# A nanobody against ClpS, edit by edit

The surface covered by this nanobody lay on ClpS, the ATP-dependent Clp protease adapter protein of Corynebacterium efficiens. It combined strands bearing aliphatic side chains and serines with neighbouring loops.

Target sequence: MCSSPSAPTAEPDVEMDVHTVSSENLPWLCIVWDDPVNLMSYVTYVFQTVLGYSRKRANELMMQVHTEGKAVVSSGEKDKVEGDVKKLHVAGLWATMQQAG

Starting nanobody, numbered sequentially along its chain: EVQLVESGGGLVQPGGSLRLSCAASGFTYFSLRDYWVRQAPGKGLEWVSEINWDGSYKKYPDSVKGRFTISRDNAKNTLYLQMNSLRPEDTAVYYCAKLVLDDYLTPKEYRGQGTLVTVSS

At the start, binder F30 in CDR1 and W53 in CDR2 covered target S74 and S75. In CDR3, binder L101 and L105 shared target L29, while framework L45 and R111 met target M16.

All structures and binding effects described here are computed estimates that await experimental confirmation. Each round edited the current lead, the best binder up to that point.

## Round 1: D103R

Binder D103, in CDR3, only grazed target K70. When introduced, D103R improved predicted binding, and it was carried forward. The pose shifted, R103 made a backbone hydrogen bond to target K70, and binder L105 left target Q98. A positive charge may have suited the vicinity of target E68 better than a negative one.

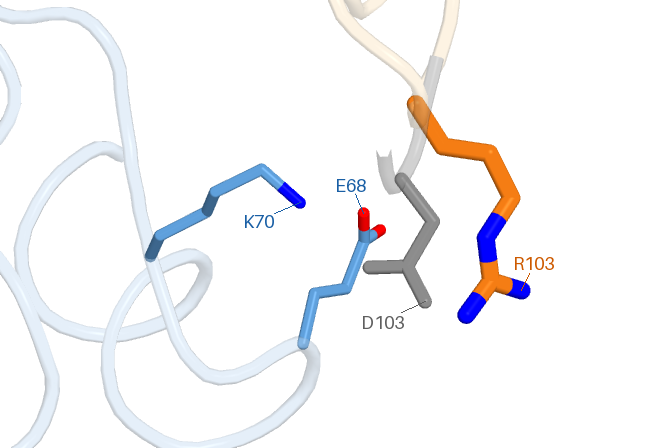
D103R near target E68 and K70, with the old side chain gray, the new one orange and target residues blue. These views use one predicted model apiece and draw its polar contacts as dashes; a bond that most other predictions lack is treated as absent in the text.

## Round 2: W53H and P107L

Binder W53 lay against target Y53, S74 and S75 and hydrogen-bonded to the S75 backbone, while binder P107 rested on target G101. Predicted binding after W53H and P107L was better than that of the current lead, and both were kept.

In a shifted pose, H53 still covered both serines, L107 brushed target L26, and binder L32 reached target P27. The smaller ring or a freer CDR3 may have let the loops settle, but neither edit was tested alone.

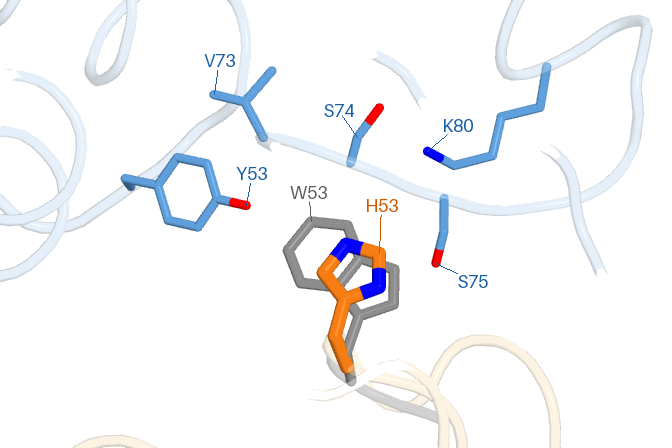
W53H with target Y53, S74, S75 and K80.

## Round 3: R33K and E109S

Binder R33, in CDR1, hydrogen-bonded to the backbone of target S22, whereas E109, in CDR3, had no lasting partner. Once R33K and E109S were introduced, the nanobody became a weaker predicted binder.

K33 packed against target P27, S109 paired backbones with target D13, and binder H53 bonded to the backbone of target S75. Losing the S22 bond was an uncertain explanation beside these gains.

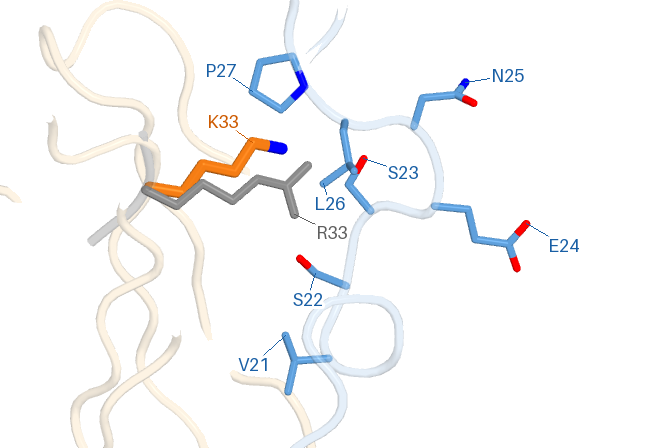
R33K beside target V21 through P27.

## Round 4: K108S

Binder K108, in CDR3, made no persistent contact with ClpS. The K108S edit impaired modelled binding.

Serine found no partner either, but the pose moved. Binder T28 lost its backbone hydrogen bond to target R57 and binder Y29 lost its hold on target E68, although binder R33 gained a bond to target S22. The lysine may have helped indirectly to orient the nanobody.

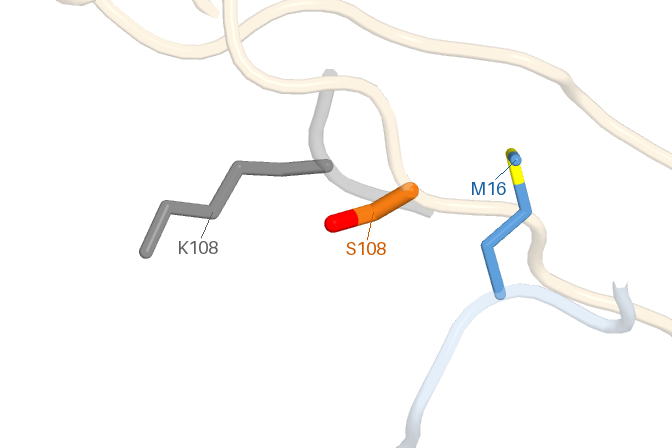
K108S with target M16.

## Round 5: F30Y and R103P

Binder F30 lay across the target strand from V72 to S75, and binder R103 had its backbone bond to target K70. Computed binding after F30Y and R103P was far worse than that of the current lead.

Y30 kept the packing and added hydrogen bonds to target S75, while P103 kept the K70 bond and met target E68. The pose shifted, however, and binder H53 left target S74. Accommodating the hydroxyl or stiffening CDR3 may have cost more than the new bonds returned.

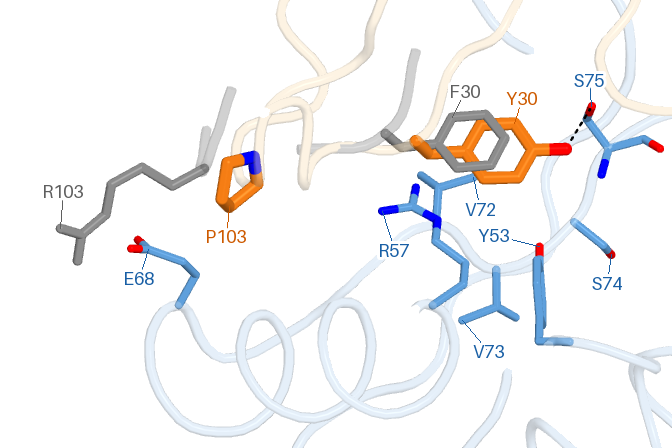
F30Y and R103P with target E68 and V72 through S75.

## Round 6: R103P and E109S

Binder R103 was bonded to target K70, and binder E109 was unengaged. With R103P and E109S, the design became a weaker binder in the prediction.

P103 again met target E68 and K70, S109 paired backbones with target D13, and binder L4 and Y110 reached target A10 and P12, respectively. Meanwhile binder Y29 lost target E68, and binder L105 lost target K70. Contacts near the target's N-terminus appeared to be poor compensation.

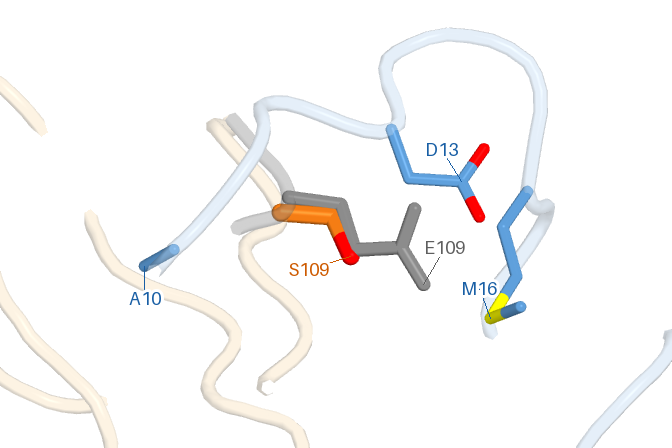
E109S with target A10, D13 and M16.

## Round 7: F30N and L107M

Binder F30 covered target V72 through S75, while binder L107 scarcely reached target L26. Together, F30N and L107M severely impaired predicted binding. No reliable pose emerged. Replacing a broad aromatic ring with a small amide was the likelier cause, though the methionine could have contributed.

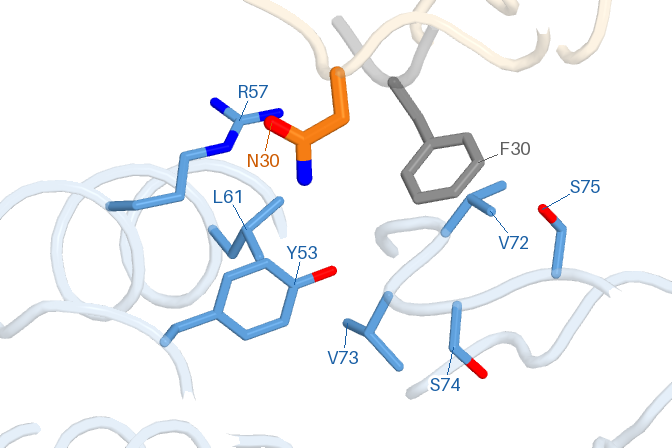
F30N, laid onto the earlier design's pose, near target Y53, R57, L61 and V72 through S75.

## Round 8: F30Q and L105E

Binder F30 sat on the same strand, and binder L105 leaned on target K70. Expected binding after F30Q and L105E was far poorer than that of the current lead. The nanobody could not be placed with confidence. Both edits made a nonpolar contact polar, plausibly raising the cost of shedding water at the interface.

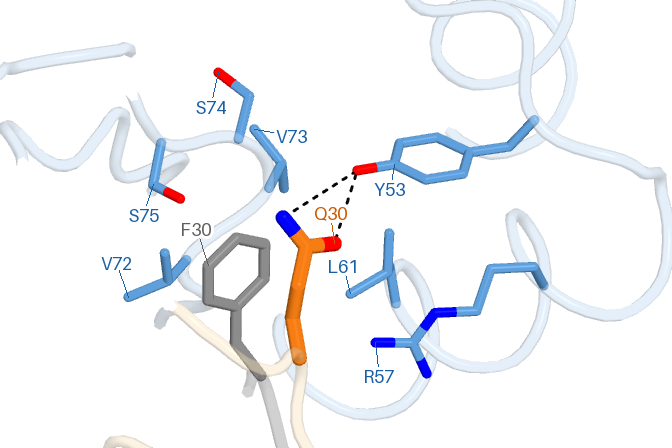
F30Q with target Y53, R57, L61 and V72 through S75.

## Round 9: E50L and H53S

In CDR2, binder E50 skimmed target V21, and binder H53 covered target S74 and S75. Once E50L and H53S were introduced, the nanobody became a much weaker predicted binder.

L50 packed against target V21, but S53 hardly reached target S75. As the pose changed, binder F30 lost target V73 and binder L101 lost target V72. Serine may have been too small to replace a ring, although its effect was not isolated.

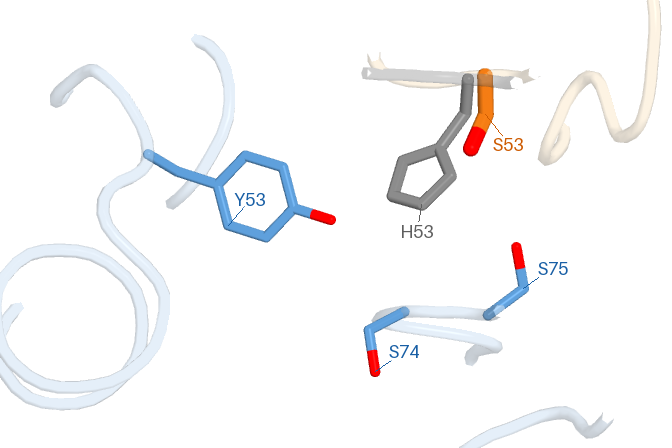
H53S with target Y53, S74 and S75.

## Round 10: R33I and Y57D

Binder R33 bonded to the backbone of target S22, while binder Y57, in CDR2, had no stable contact. Introducing R33I and Y57D improved computed binding, and both joined the current lead.

Neither new residue held the target steadily, so the contacts did not explain the gain. The S22 bond was evidently dispensable in this combination.

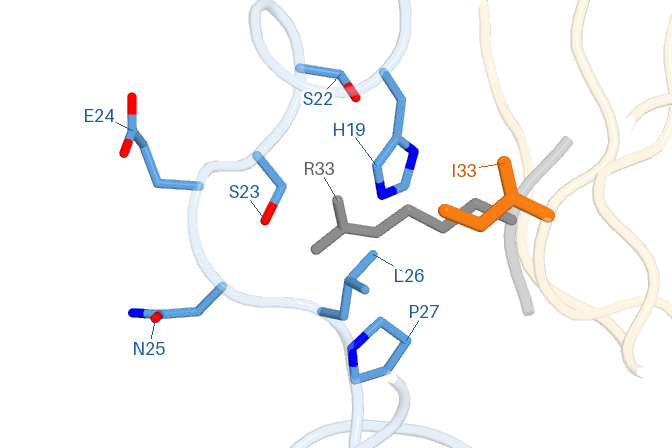
R33I with target H19 and S22 through P27.

## Round 11: L101I and Y110R

Binder L101 bridged target L29 and V72, while Y110, also in CDR3, had no regular partner. Predicted binding after L101I and Y110R fell below that of the current lead.

I101 retained only V72, and R110 stayed unengaged. The shifted pose brought binder F27 onto target Q64 and binder L105 onto target I31. Either the reduced bridging or the added charge could have been responsible.

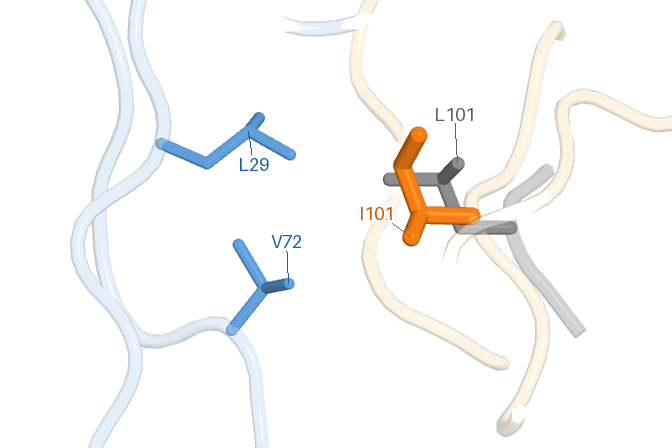
L101I with target L29 and V72.

## Round 12: L101I and K108S

Binder L101 touched target L29 and V72, and binder K108 touched nothing consistently. With L101I and K108S, the nanobody became a weaker binder in the model.

This time I101 retained only L29, S108 remained free, and binder L105 gained target I31. K108S had been unfavorable alone in round 4, so the decline need not have come from isoleucine.

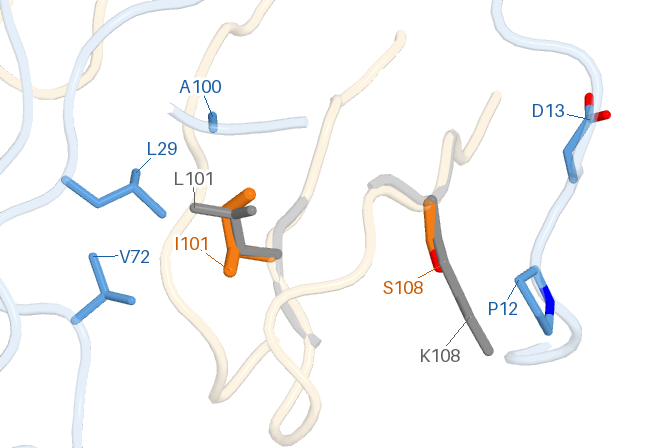
L101I and K108S, with the old binder laid onto the new pose, near target P12, D13, L29, V72 and A100.

## Round 13: R103H and L105I

Binder R103 and L105 both engaged target K70, through a backbone bond and packing, respectively. When introduced together, R103H and L105I greatly impaired predicted binding. There was no trustworthy pose to inspect. Histidine is mostly uncharged and isoleucine branches close to the backbone, and either difference might have unsettled this part of CDR3.

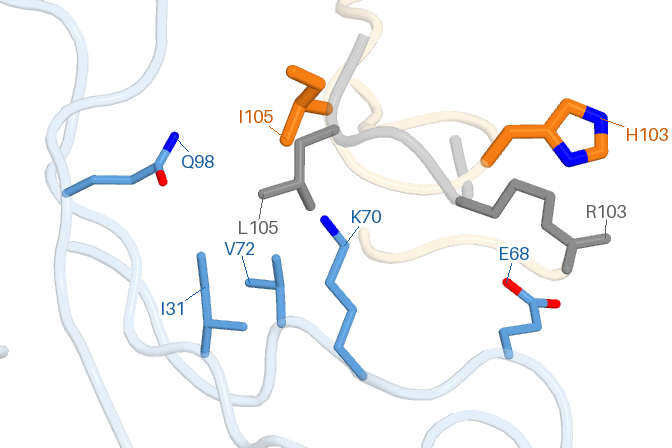
L105I and R103H with target I31, E68, K70, V72 and Q98.

## Round 14: Y110R

Binder Y110 had no sustained contact with ClpS. Modelled binding after Y110R was worse than that of the current lead.

R110 made none either, but the pose shifted: binder E109 met target M16, and binder Y29 lost its hydrogen bond to target E68. The effect was probably indirect, and it could also have accounted for round 11.

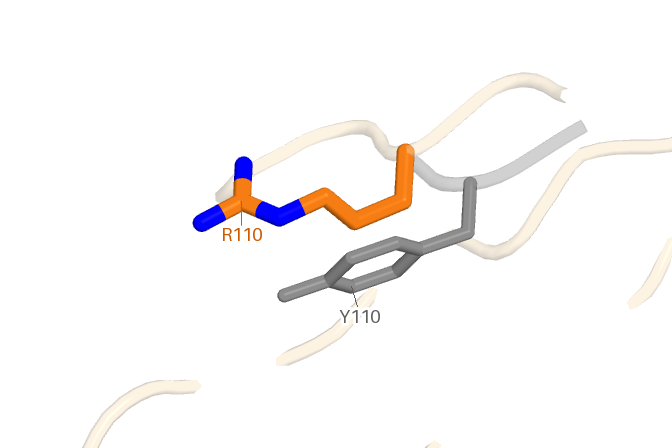
Y110R, with no target residue near enough to be drawn.

## Round 15: E50H and E109K

In the current lead, binder E50 lacked a steady partner, and binder E109 just brushed target E15. Once E50H and E109K were introduced, the design became a far weaker predicted binder. No dependable pose remained, so contacts offered no explanation. Removing two negative charges and adding a positive one may have disturbed the binder's own loops.

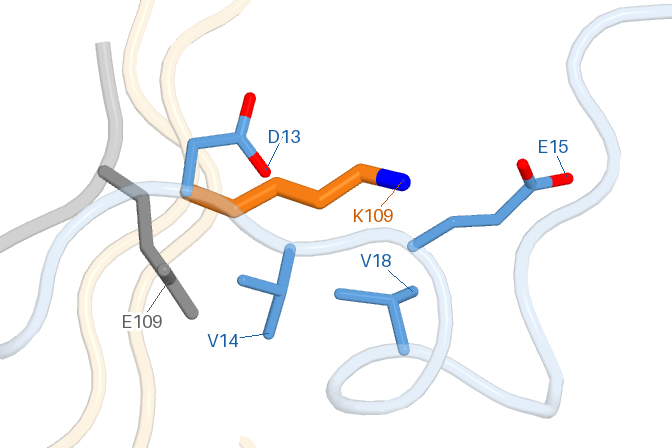
E109K with target D13, V14, E15 and V18.

## Round 16: L32H and L101I

Binder L32, in CDR1, rested on target P27, and binder L101 spanned target L29 and V72. Introducing L32H and L101I improved predicted binding, and both were carried forward.

H32 kept P27 and added packing and a hydrogen bond with target S75, while I101 held target L29. In the shifted pose, binder L99 gained target V21, and binder L105 gained target L29 and I31. A polar ring plausibly suited a site between proline and serine, although CDR3 repacking may have mattered too.

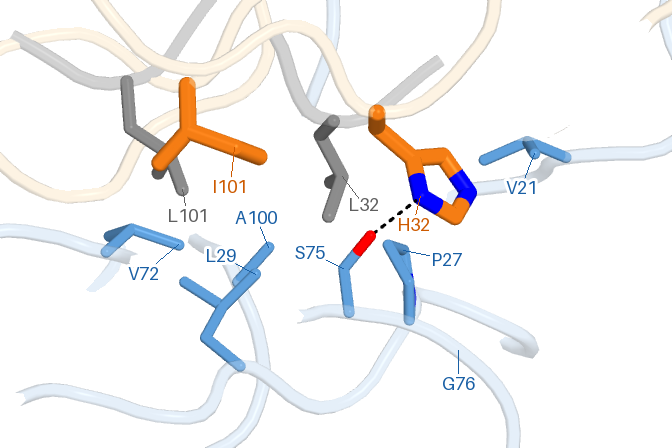
L32H and L101I with target V21, P27, L29, V72 and S75.

## Round 17: H32L and R103P

Binder H32 linked target P27 and S75, and binder R103 bonded to target K70. Computed binding after H32L and R103P was worse than that of the current lead.

L32 touched target P27 and L29 but not S75, and P103 only grazed target Q64, E68 and K70. The pose moved, taking binder Y29 off target Q64 and E68 and bringing binder D57 near the like charge of target E77. Binder I33 gained target P27 and binder N52 bonded to the target S75 backbone, apparently without offsetting these costs.

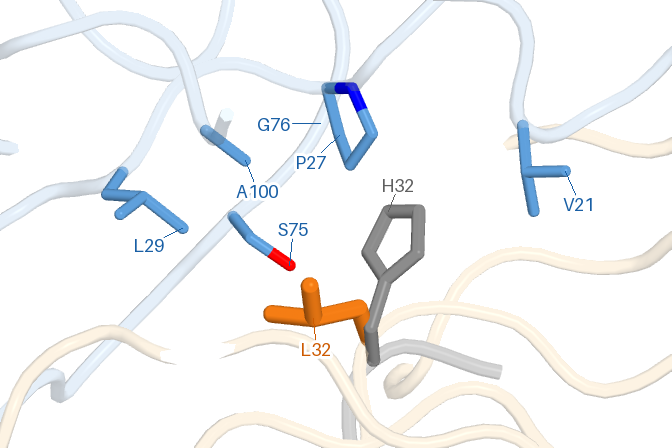
H32L with target P27, L29 and S75.

## Round 18: T106L and L107W

Binder T106 rested on the target's terminal G101. Binder L107 paired backbones with that residue and packed against target P27 and A100. With T106L and L107W, the nanobody became a much weaker predicted binder.

L106 lost contact, and W107 kept the packing without the hydrogen bond. In the altered pose, binder L105 lost target L29, Q98 and its own backbone bond to G101. The added bulk probably displaced this stretch of CDR3.

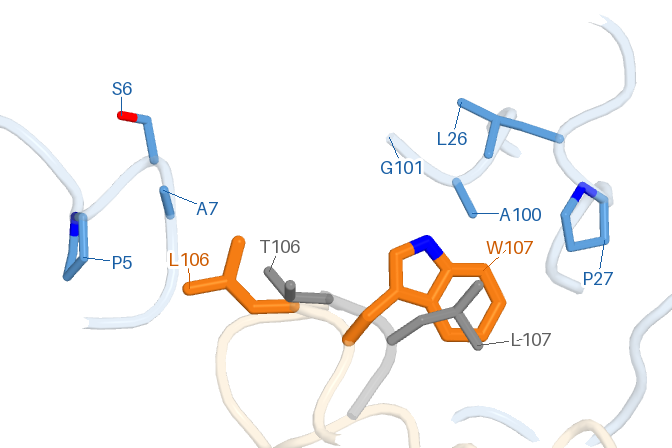
L107W and T106L with target L26, P27, A100 and G101.

## The resulting design

The best design came from round 16 and carried L32H, R33I, W53H, Y57D, L101I, D103R and P107L. Its predicted binding was far better than that of the starting nanobody, and its interface was modelled with confidence.

Final sequence: EVQLVESGGGLVQPGGSLRLSCAASGFTYFSHIDYWVRQAPGKGLEWVSEINHDGSDKKYPDSVKGRFTISRDNAKNTLYLQMNSLRPEDTAVYYCAKLVIDRYLTLKEYRGQGTLVTVSS

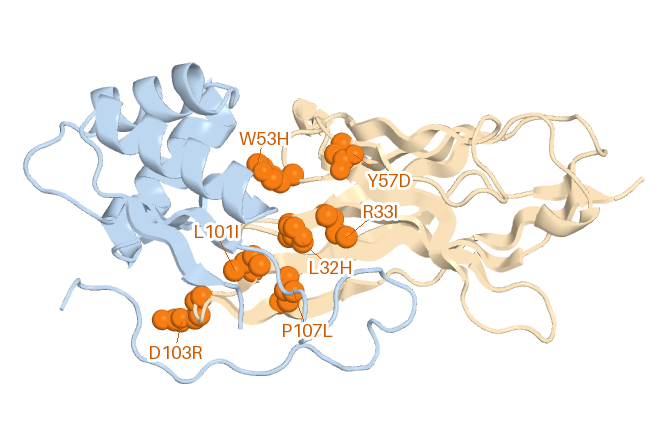
The final complex, with the target pale blue, the binder pale orange and side chains that differ from the start as orange spheres.

## What ClpS asked of a binder

The predictions favored rings over the target strand from V72 to S75: phenylalanine at binder position 30, with histidines at 32 and 53 that both packed and hydrogen-bonded at S75. Around them, binder Y29 held target Q64 and E68, and binder D54 formed a salt bridge with target K80.

In CDR3, they favored arginine at 103, bonded through the backbone to target K70, and medium-sized aliphatic side chains at 101, 105 and 107. These covered target P27, L29, I31, Q98 and A100, with binder L105 and L107 pairing backbones with target G101. Binder I33, Y35, V37, L45 and L99 added largely nonpolar packing against target V18, H19 and V21.

The predictions disfavored variants with a more polar residue at binder position 30, serine at 53, proline at 103, extra bulk at 106 and 107, or replacements for E50, L105 or E109, though all of these came in paired edits. K108S and Y110R each lowered predicted binding alone, so even residues without a steady target contact could not be assumed free to change.